# Reading the L5 surface of a bacterial HIT domain protein

The most distinctive residue of this site is a leucine near the start of the target, carried on a short helix and exposed enough for a binder to cover. Acidic and basic residues lie close to it in sequence, so a binder here has to satisfy grease and charge side by side. The target is a HIT domain-containing protein from bacteria, a family named for its histidine triad motif.

Target sequence: MKDCLFCKIVNKEIPSNFLYENENVVAFLDIQPNNPGHTLIVPKEHSRNIFDIKESTLRELIVGVKKMAKAVKGGVEADGINIAMNNEPAAGQLVFHAHIHIIPRFSDDGYKHWPHKLYKEGEASIVAEKIKAQL

Starting design, a minibinder of 90 residues: SNLLKFKRGDVTVYVHVDFENGVLVLIENEKGGLAIAPPPDDIQEVFDRAKEENPDASSDELAELIRKDVEEIVETPEFEEFLRNILGRQ

Predicted starting complex, target first:
């Protein structure tokens, strides 16, 4: 995509130092990391996010994620790894080219999970049936 | 091009202009590492005004329309603080 920022990175219009590159994906450090070693992995083929990515590209992407998560965890001696994909602006997507965050976690890093909400009686079953109807 | 480029000390600052998806800042350090962030408010305002005034502009045209204003903004002390915050510098 001509205007896409990540397409420009993949095509090396912006000089970048990739941690990993194969025929299908590139991976590079985020230098505004949540924790040291925060890595982005990006498919070379353009898609907006999870909703339009081709299944064949998604398979290569998730295999690349597995490889990179192991390397990142070992390289920074992390205690855990978050794998996150932000899909649409409401979920924090800023660049509309599919990409996955690999975020090192440390026992004392201070990050918290999302706050919880509660269902009213019977509400969860109704939500479940609505979701099943979309399959 | 819809990508504006500015040198700032040891980093290169890019301002990515997309008529549909908005404006972003990308920072590349000397080692080729990248950070992508929402723009500071003044860049956002320049983009928003230019888009409103030019509803038929391409992303390339919009980038050129705001180039001078953005260039002036990226030279300010306020933008220097934005860079320091992104890069975790004092």
């Amino acid at each position: 995509m001509k205007d896409c920022l990540f397409c420009k990175i993949v095509n090396k219009e912006i000089p970048s130092n990739f941690l990993y590159e194969n025929e299908n994906v590139v991976a590079f450090l985020d230098i505004q990391p949540n924790n040291p070693g925060h890595t982005l992995i990006v498919p070379k083929e353009h898609s907006r996010n999870i909703f339009d990515i081709k299944e064949s590209t998604l398979r290569e992407l998730i295999v690349g994620v597995k490889k990179m998560a192991k390397a990142v965890k070992g390289g920074v001696e992390a205690d855990g790894i978050n794998i996150a994909m932000n899909n649409e602006p409401a979920a924090g997507q800023l660049v509309f080219h599919a990409h996955i965050h690999i975020i090192p976690r440390f026992s004392d890093d201070g990050y918290k999970h999302w706050p919880h909400k509660l269902y009213k009686e019977g509400e969860a079953s109704i939500v479940a049936e609505k979701i099943k109807a979309q399959l | 091009s819809n990508l504006l480029k500015f040198k700032r000390g040891d980093v290169t600052v890019y301002v990515h202009v997309d008529f549909e998806n908005g404006v972003l800042v990308l920072i590349e350090n000397e080692k080729g590492g990248l950070a992508i962030a929402p723009p500071p408010d003044d860049i956002q305002e320049v983009f928003d005004r230019a888009k409103e005034e030019n509803p038929d502009a391409s992303s390339d045209e919009l980038a050129e329309l705001i180039r001078k204003d953005v260039e002036e903004i990226v030279e300010t002390p306020e933008f220097e603080e934005f860079l320091r915050n992104i890069l975790g510098r004092q």

That leucine is L5. Around it the target offers F6 and I9 from the same stretch, F28 from a strand, and I14, I31 and V95 from loops. D3 and K8 supply the charge. The starting design answers with a sheet: L26, L34 and I36 cover the greasy centre, while N2 and H16 form hydrogen bonds near D3. On a helix, D60 forms a salt bridge with the target's K2.

Every structure and every outcome below is a model's prediction, and none has been tested at the bench.

## The binder's first and third strands

The first design carries N29D, at the end of the binder's strand 3. The swap is predicted to be beneficial, and D29 enters the working design. Asparagine and aspartate are nearly the same size, and both rest against the target's I31. What changes is the added negative charge, but no new partner for it appears, so the contacts do not explain the gain.

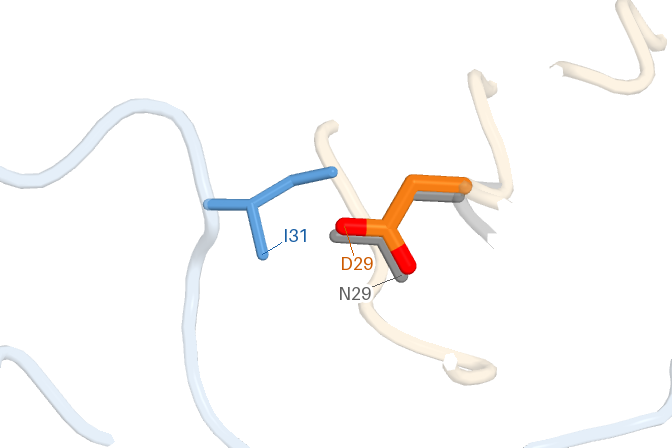
Close-up of N29D on the binder, with the old side chain in gray, the new one in orange and the target's I31 in blue. The close-ups each come from a single predicted structure, whose polar contacts are dashed; the text counts only contacts that most of the models share.

K7E reverses a charge on strand 1. Its predicted effect is neutral, and the working design keeps K7. Neither the lysine nor the glutamate has a steady contact with the target, which probably explains why even a full charge reversal matters so little here.

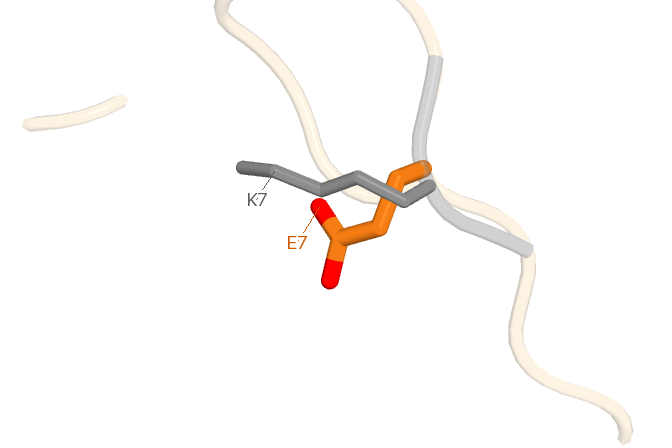
Close-up of K7E on the binder, where no target residue is close enough to be drawn.

L3K is also on strand 1, nearer the chain's start. This swap is predicted to impair binding severely, so L3 stays. The leucine lies against the target's I14 and the carbon chain of K8. For the lysine, the model finds no position it can trust. A likely reason is charge: K3 brings a second positive group towards K8 and gives up a greasy side chain that suited I14.

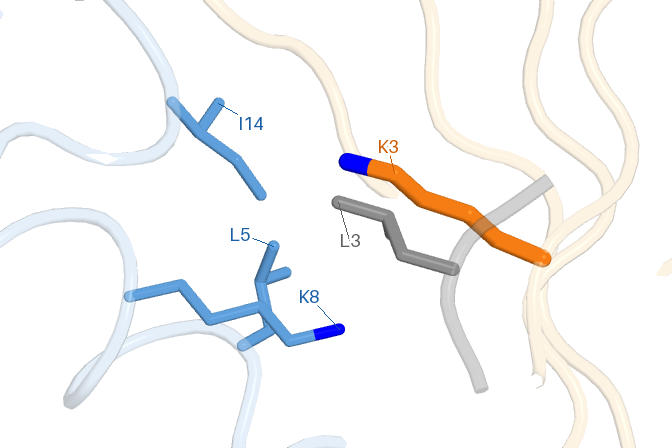
Close-up of L3K on the binder, with the target's L5, K8 and I14.

I27V trims one carbon from a strand 3 side chain. The modelled interface is essentially unchanged in quality, and I27 is retained. Both side chains make only marginal contact with the target's I31, so the small loss of size has little to act on.

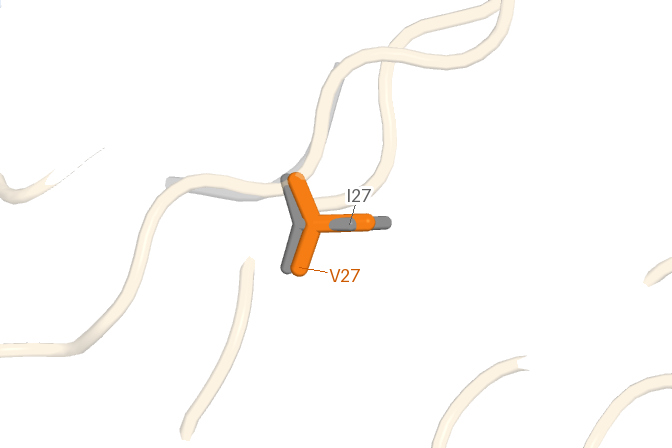
Close-up of I27V on the binder, where no target residue is close enough to be drawn.

## The greasy centre around L5, I9 and F28

L34A shortens a side chain in the middle of strand 4. Predicted affinity is far lower, and the working design keeps L34. The leucine fills space against the target's I9 and F28, and the alanine reaches neither. The backbone hydrogen bond between position 34 and I31 survives, though the one between the binder's G32 and the target's N17 disappears. H16 picks up contacts with C4 and K8, which evidently do not make up the difference. The simplest inference is that a methyl group is too small for this spot.

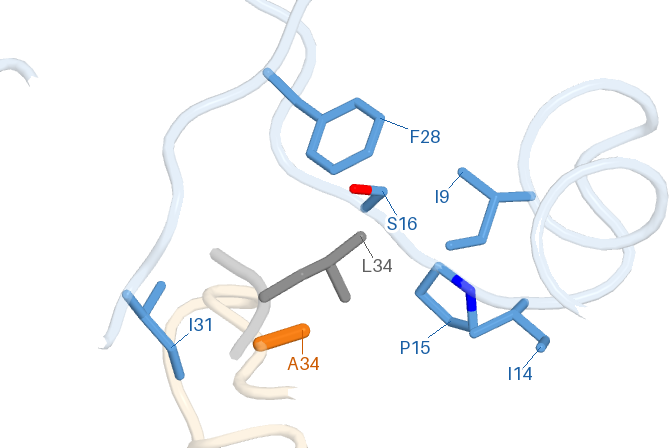
Close-up of L34A on the binder, with the target's I9, I14, P15, S16, F28 and I31.

H16V replaces a polar aromatic ring on strand 2 with a small greasy side chain. The modelled interface deteriorates sharply, and H16 remains. The histidine side chain hydrogen-bonds to the backbone of D3 and L5 while also resting on L5. Valine keeps the contact with L5 but cannot form hydrogen bonds through its side chain, which is the probable cost. New contacts form elsewhere, including a salt bridge from the binder's E20 to the target's R48, yet the prediction still falls a long way.

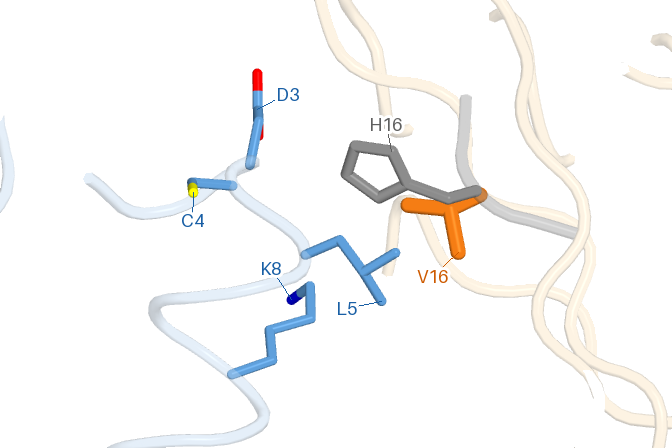
Close-up of H16V on the binder, with the target's D3, C4, L5 and K8.

L26V makes a small reduction in size on strand 3. It is predicted to improve binding, and V26 joins D29 in the working design. The leucine touches L5, I9 and I14; the valine holds on to L5 alone. Nearby, L34 gains a contact with S16, and I36 loses one with V95. On contacts alone this looks like a net loss, so they do not account for the result. A less crowded fit is possible, but that is only a guess.

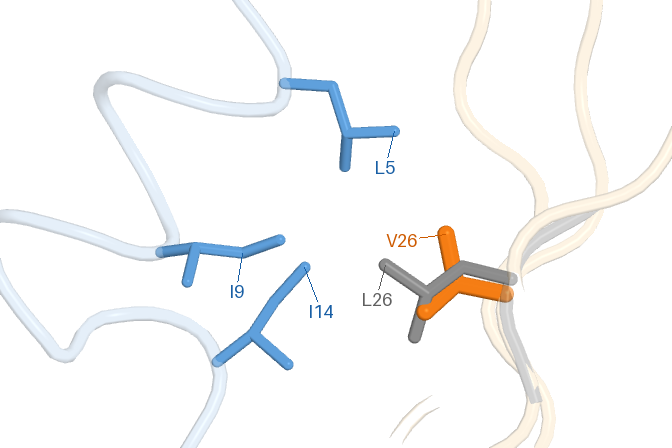
Close-up of L26V on the binder, with the target's L5, I9 and I14.

## The helix near Q32 and the strand over F6

I86Y puts a larger, aromatic side chain on the binder's third helix. The swap is predicted to be deleterious, and I86 stays in place. Isoleucine and tyrosine both lie against the target's Q32, so the listed contact gives no reason for the drop. The extra bulk may simply fit less well.

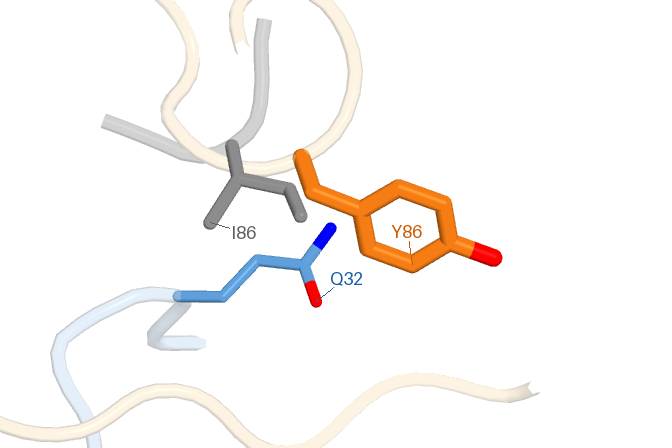
Close-up of I86Y on the binder, with the target's Q32.

I36E places a negative charge on strand 4. A large loss in predicted affinity follows, and the working design keeps I36. The isoleucine covers the target's L5 and F6. The glutamate loses both, touches V95 instead, and lies near D30, another negative charge. Swapping a greasy side chain for a charged one beside a like charge is a plausible cause.

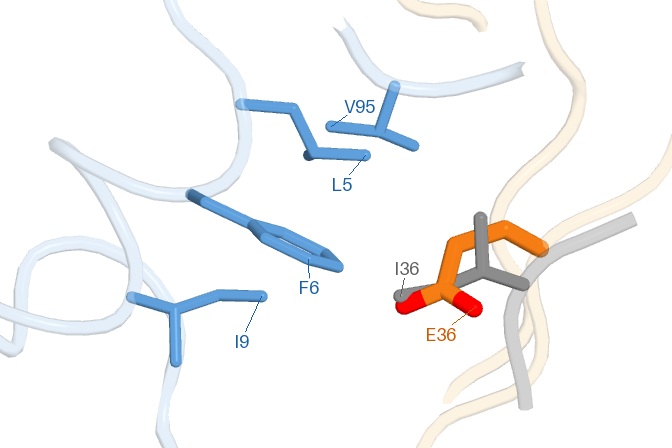
Close-up of I36E on the binder, with the target's L5, F6, I9 and V95.

## Position 26, facing L5

V26Q returns to strand 3 with a longer, polar but uncharged side chain. The predicted effect is strongly negative, so V26 is retained. The valine's contact with L5 is gone, and the model cannot place the glutamine with confidence. Polarity against a greasy neighbour is the likely problem.

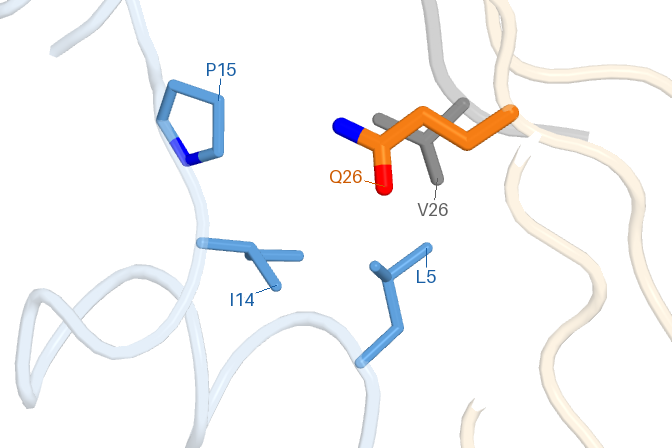
Close-up of V26Q on the binder, with the target's L5, I14 and P15.

V26E tries a similar length with a full negative charge. This too is predicted to be highly deleterious, and V26 stays. Once more the contact with L5 is lost and the new side chain has no trustworthy position. Because the uncharged glutamine also fails in the model, charge is probably not the whole trouble; a polar side chain of this length seems unsuited to the spot.

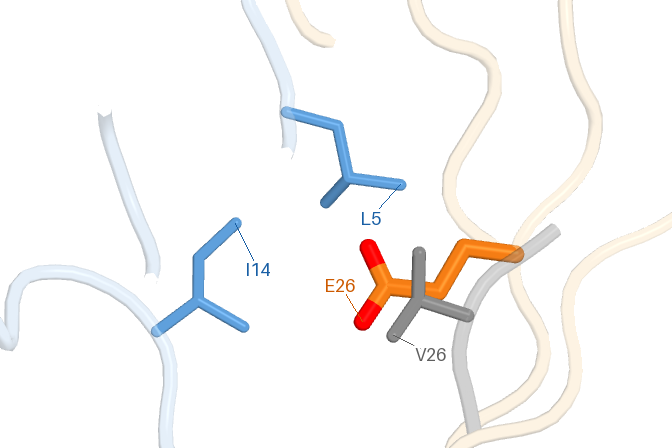
Close-up of V26E on the binder, with the target's L5 and I14.

## The two ends of strand 3

N21W installs a large aromatic ring where strand 3 begins. Predicted affinity is lower, and the working design holds on to N21. The asparagine rests against the target's F96; the tryptophan does so too and adds R48. At the same time, the binder's S59 loses its hydrogen bond to D3. The added surface contact does not pay off, perhaps because the larger ring disturbs its surroundings.

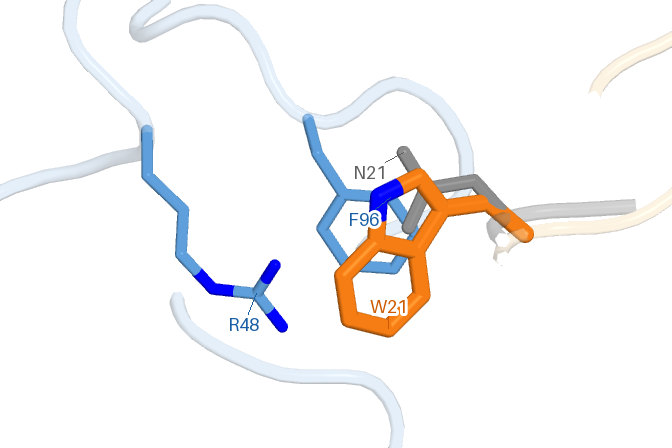
Close-up of N21W on the binder, with the target's R48 and F96.

E28R reverses a charge near the other end of the strand. The modelled interface improves, and R28 is carried forward with D29 and V26. Both glutamate and arginine rest against the target's P15, and no salt bridge appears for the arginine. The contacts therefore leave the benefit unexplained.

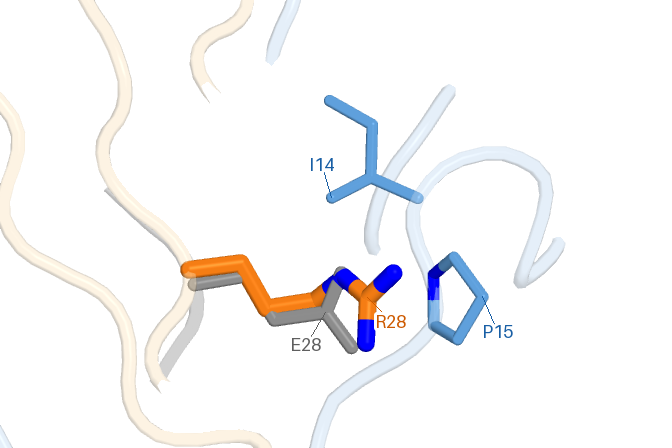
Close-up of E28R on the binder, with the target's I14 and P15.

## Strand 4 and the loop beside D3

L34S puts a small polar side chain at the position where alanine was tried. It is predicted to impair binding badly, and L34 remains. The leucine now touches I9, S16 and F28, and the serine loses all three. As with alanine, the backbone bond to I31 persists while the one from G32 to N17 is lost. Too little greasy volume is the reason that fits both swaps.

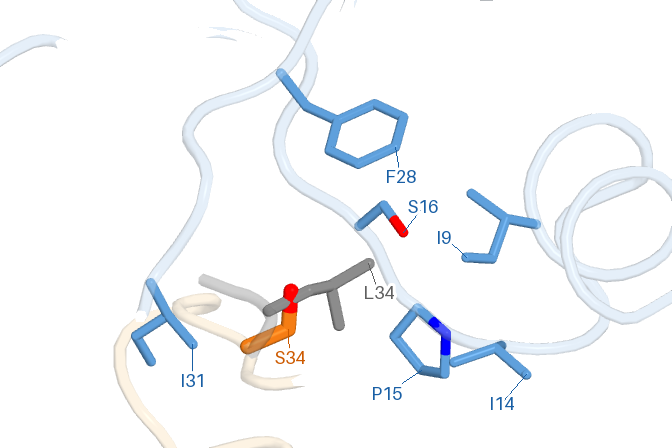
Close-up of L34S on the binder, with the target's I9, I14, P15, S16, F28 and I31.

A37H enlarges a residue at the end of strand 4. Its predicted effect is neutral, and A37 is kept. Alanine and histidine alike only graze the target's Q32, so the larger ring apparently finds nothing useful to do.

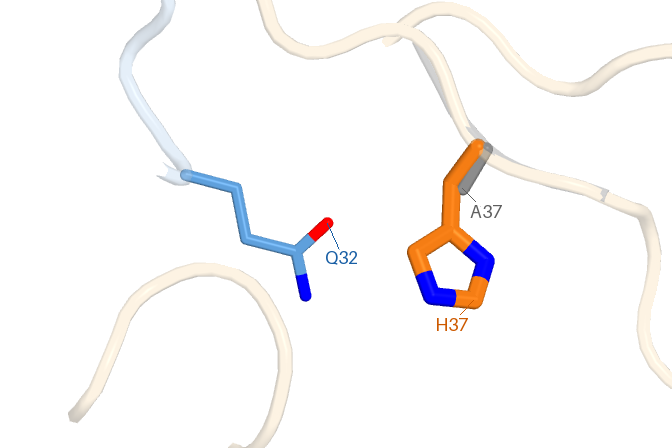
Close-up of A37H on the binder, with the target's Q32.

N2H alters the loop ahead of strand 1. The swap is predicted to be strongly deleterious, and the working design keeps N2. The asparagine side chain hydrogen-bonds to the backbone of D3 and to K8, and it rests against D3. The histidine has no steady contact with the target. Around it, L3 loses K8, and H16 trades its bond to the backbone of L5 for one to K8. Losing the asparagine's hydrogen bonds is the likely cost.

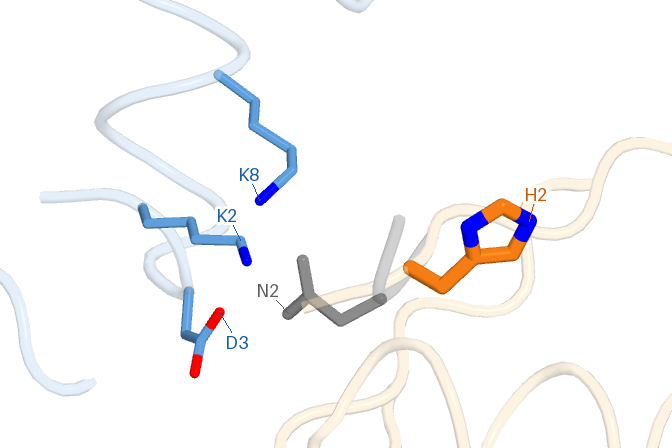
Close-up of N2H on the binder, with the target's K2, D3 and K8.

L34F tests a larger greasy side chain at position 34. Predicted affinity is about level with that of the working design, which keeps L34. The phenylalanine retains I9 and F28, swaps S16 for I14, and adds a backbone hydrogen bond to L29 beside the one to I31. The bond between G32 and N17 is missing here as well, so its loss need not be costly by itself. Greasy bulk seems to be what this position needs, in more than one shape.

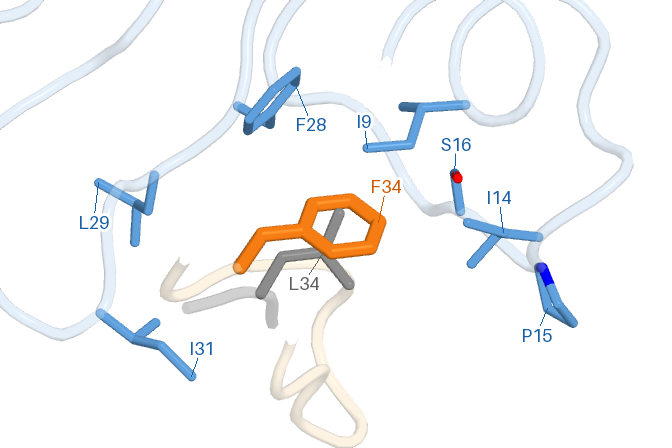
Close-up of L34F on the binder, with the target's I9, I14, P15, S16, F28, L29 and I31.

## The final design and what this target wants

The best design overall carries N29D/L26V/E28R and is predicted to bind far better than the start, through an interface the model places with confidence.

Final design: SNLLKFKRGDVTVYVHVDFENGVLVVIRDEKGGLAIAPPPDDIQEVFDRAKEENPDASSDELAELIRKDVEEIVETPEFEEFLRNILGRQ

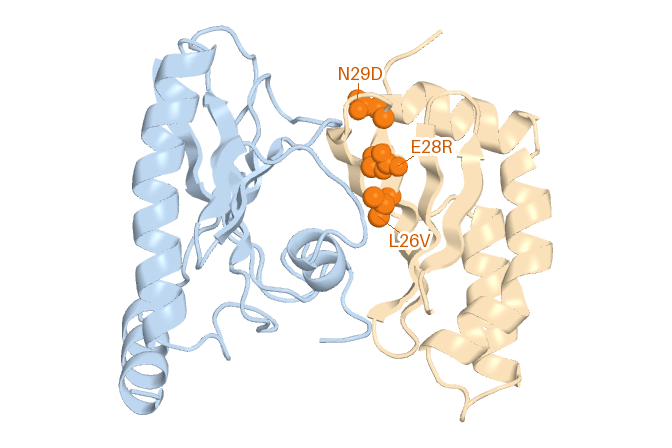
The whole final complex, with the target in pale blue, the binder in pale orange and the side chains that differ from the start as orange spheres.

The predictions favor a binder that keeps the greasy centre greasy. Against I9 and F28, position 34 needs volume: leucine and phenylalanine serve about equally, while alanine and serine are far too small. Facing L5, position 26 favors a compact greasy side chain, with valine ahead of leucine and both glutamine and glutamate poor. I36 should stay greasy over L5 and F6, since glutamate there is predicted to be costly. L3 likewise suits I14 and K8 better than lysine does.

Beside D3, the need is for side chains that can hydrogen-bond. N2 and H16 both fill that role, and the single replacement tried at each is predicted to do serious harm. The salt bridge between D60 and the target's K2 looks worth keeping, though no swap tests it.

At the rim, charge can help: D29 near I31 and R28 near P15 are each predicted to be beneficial, for reasons the contacts do not show. Larger rings deserve caution, as tryptophan at 21 and tyrosine at 86 both lower the prediction even though they keep their contacts. Positions 7, 27 and 37 hardly touch the target, and the swaps tried there change little, so the predictions favor spending effort elsewhere.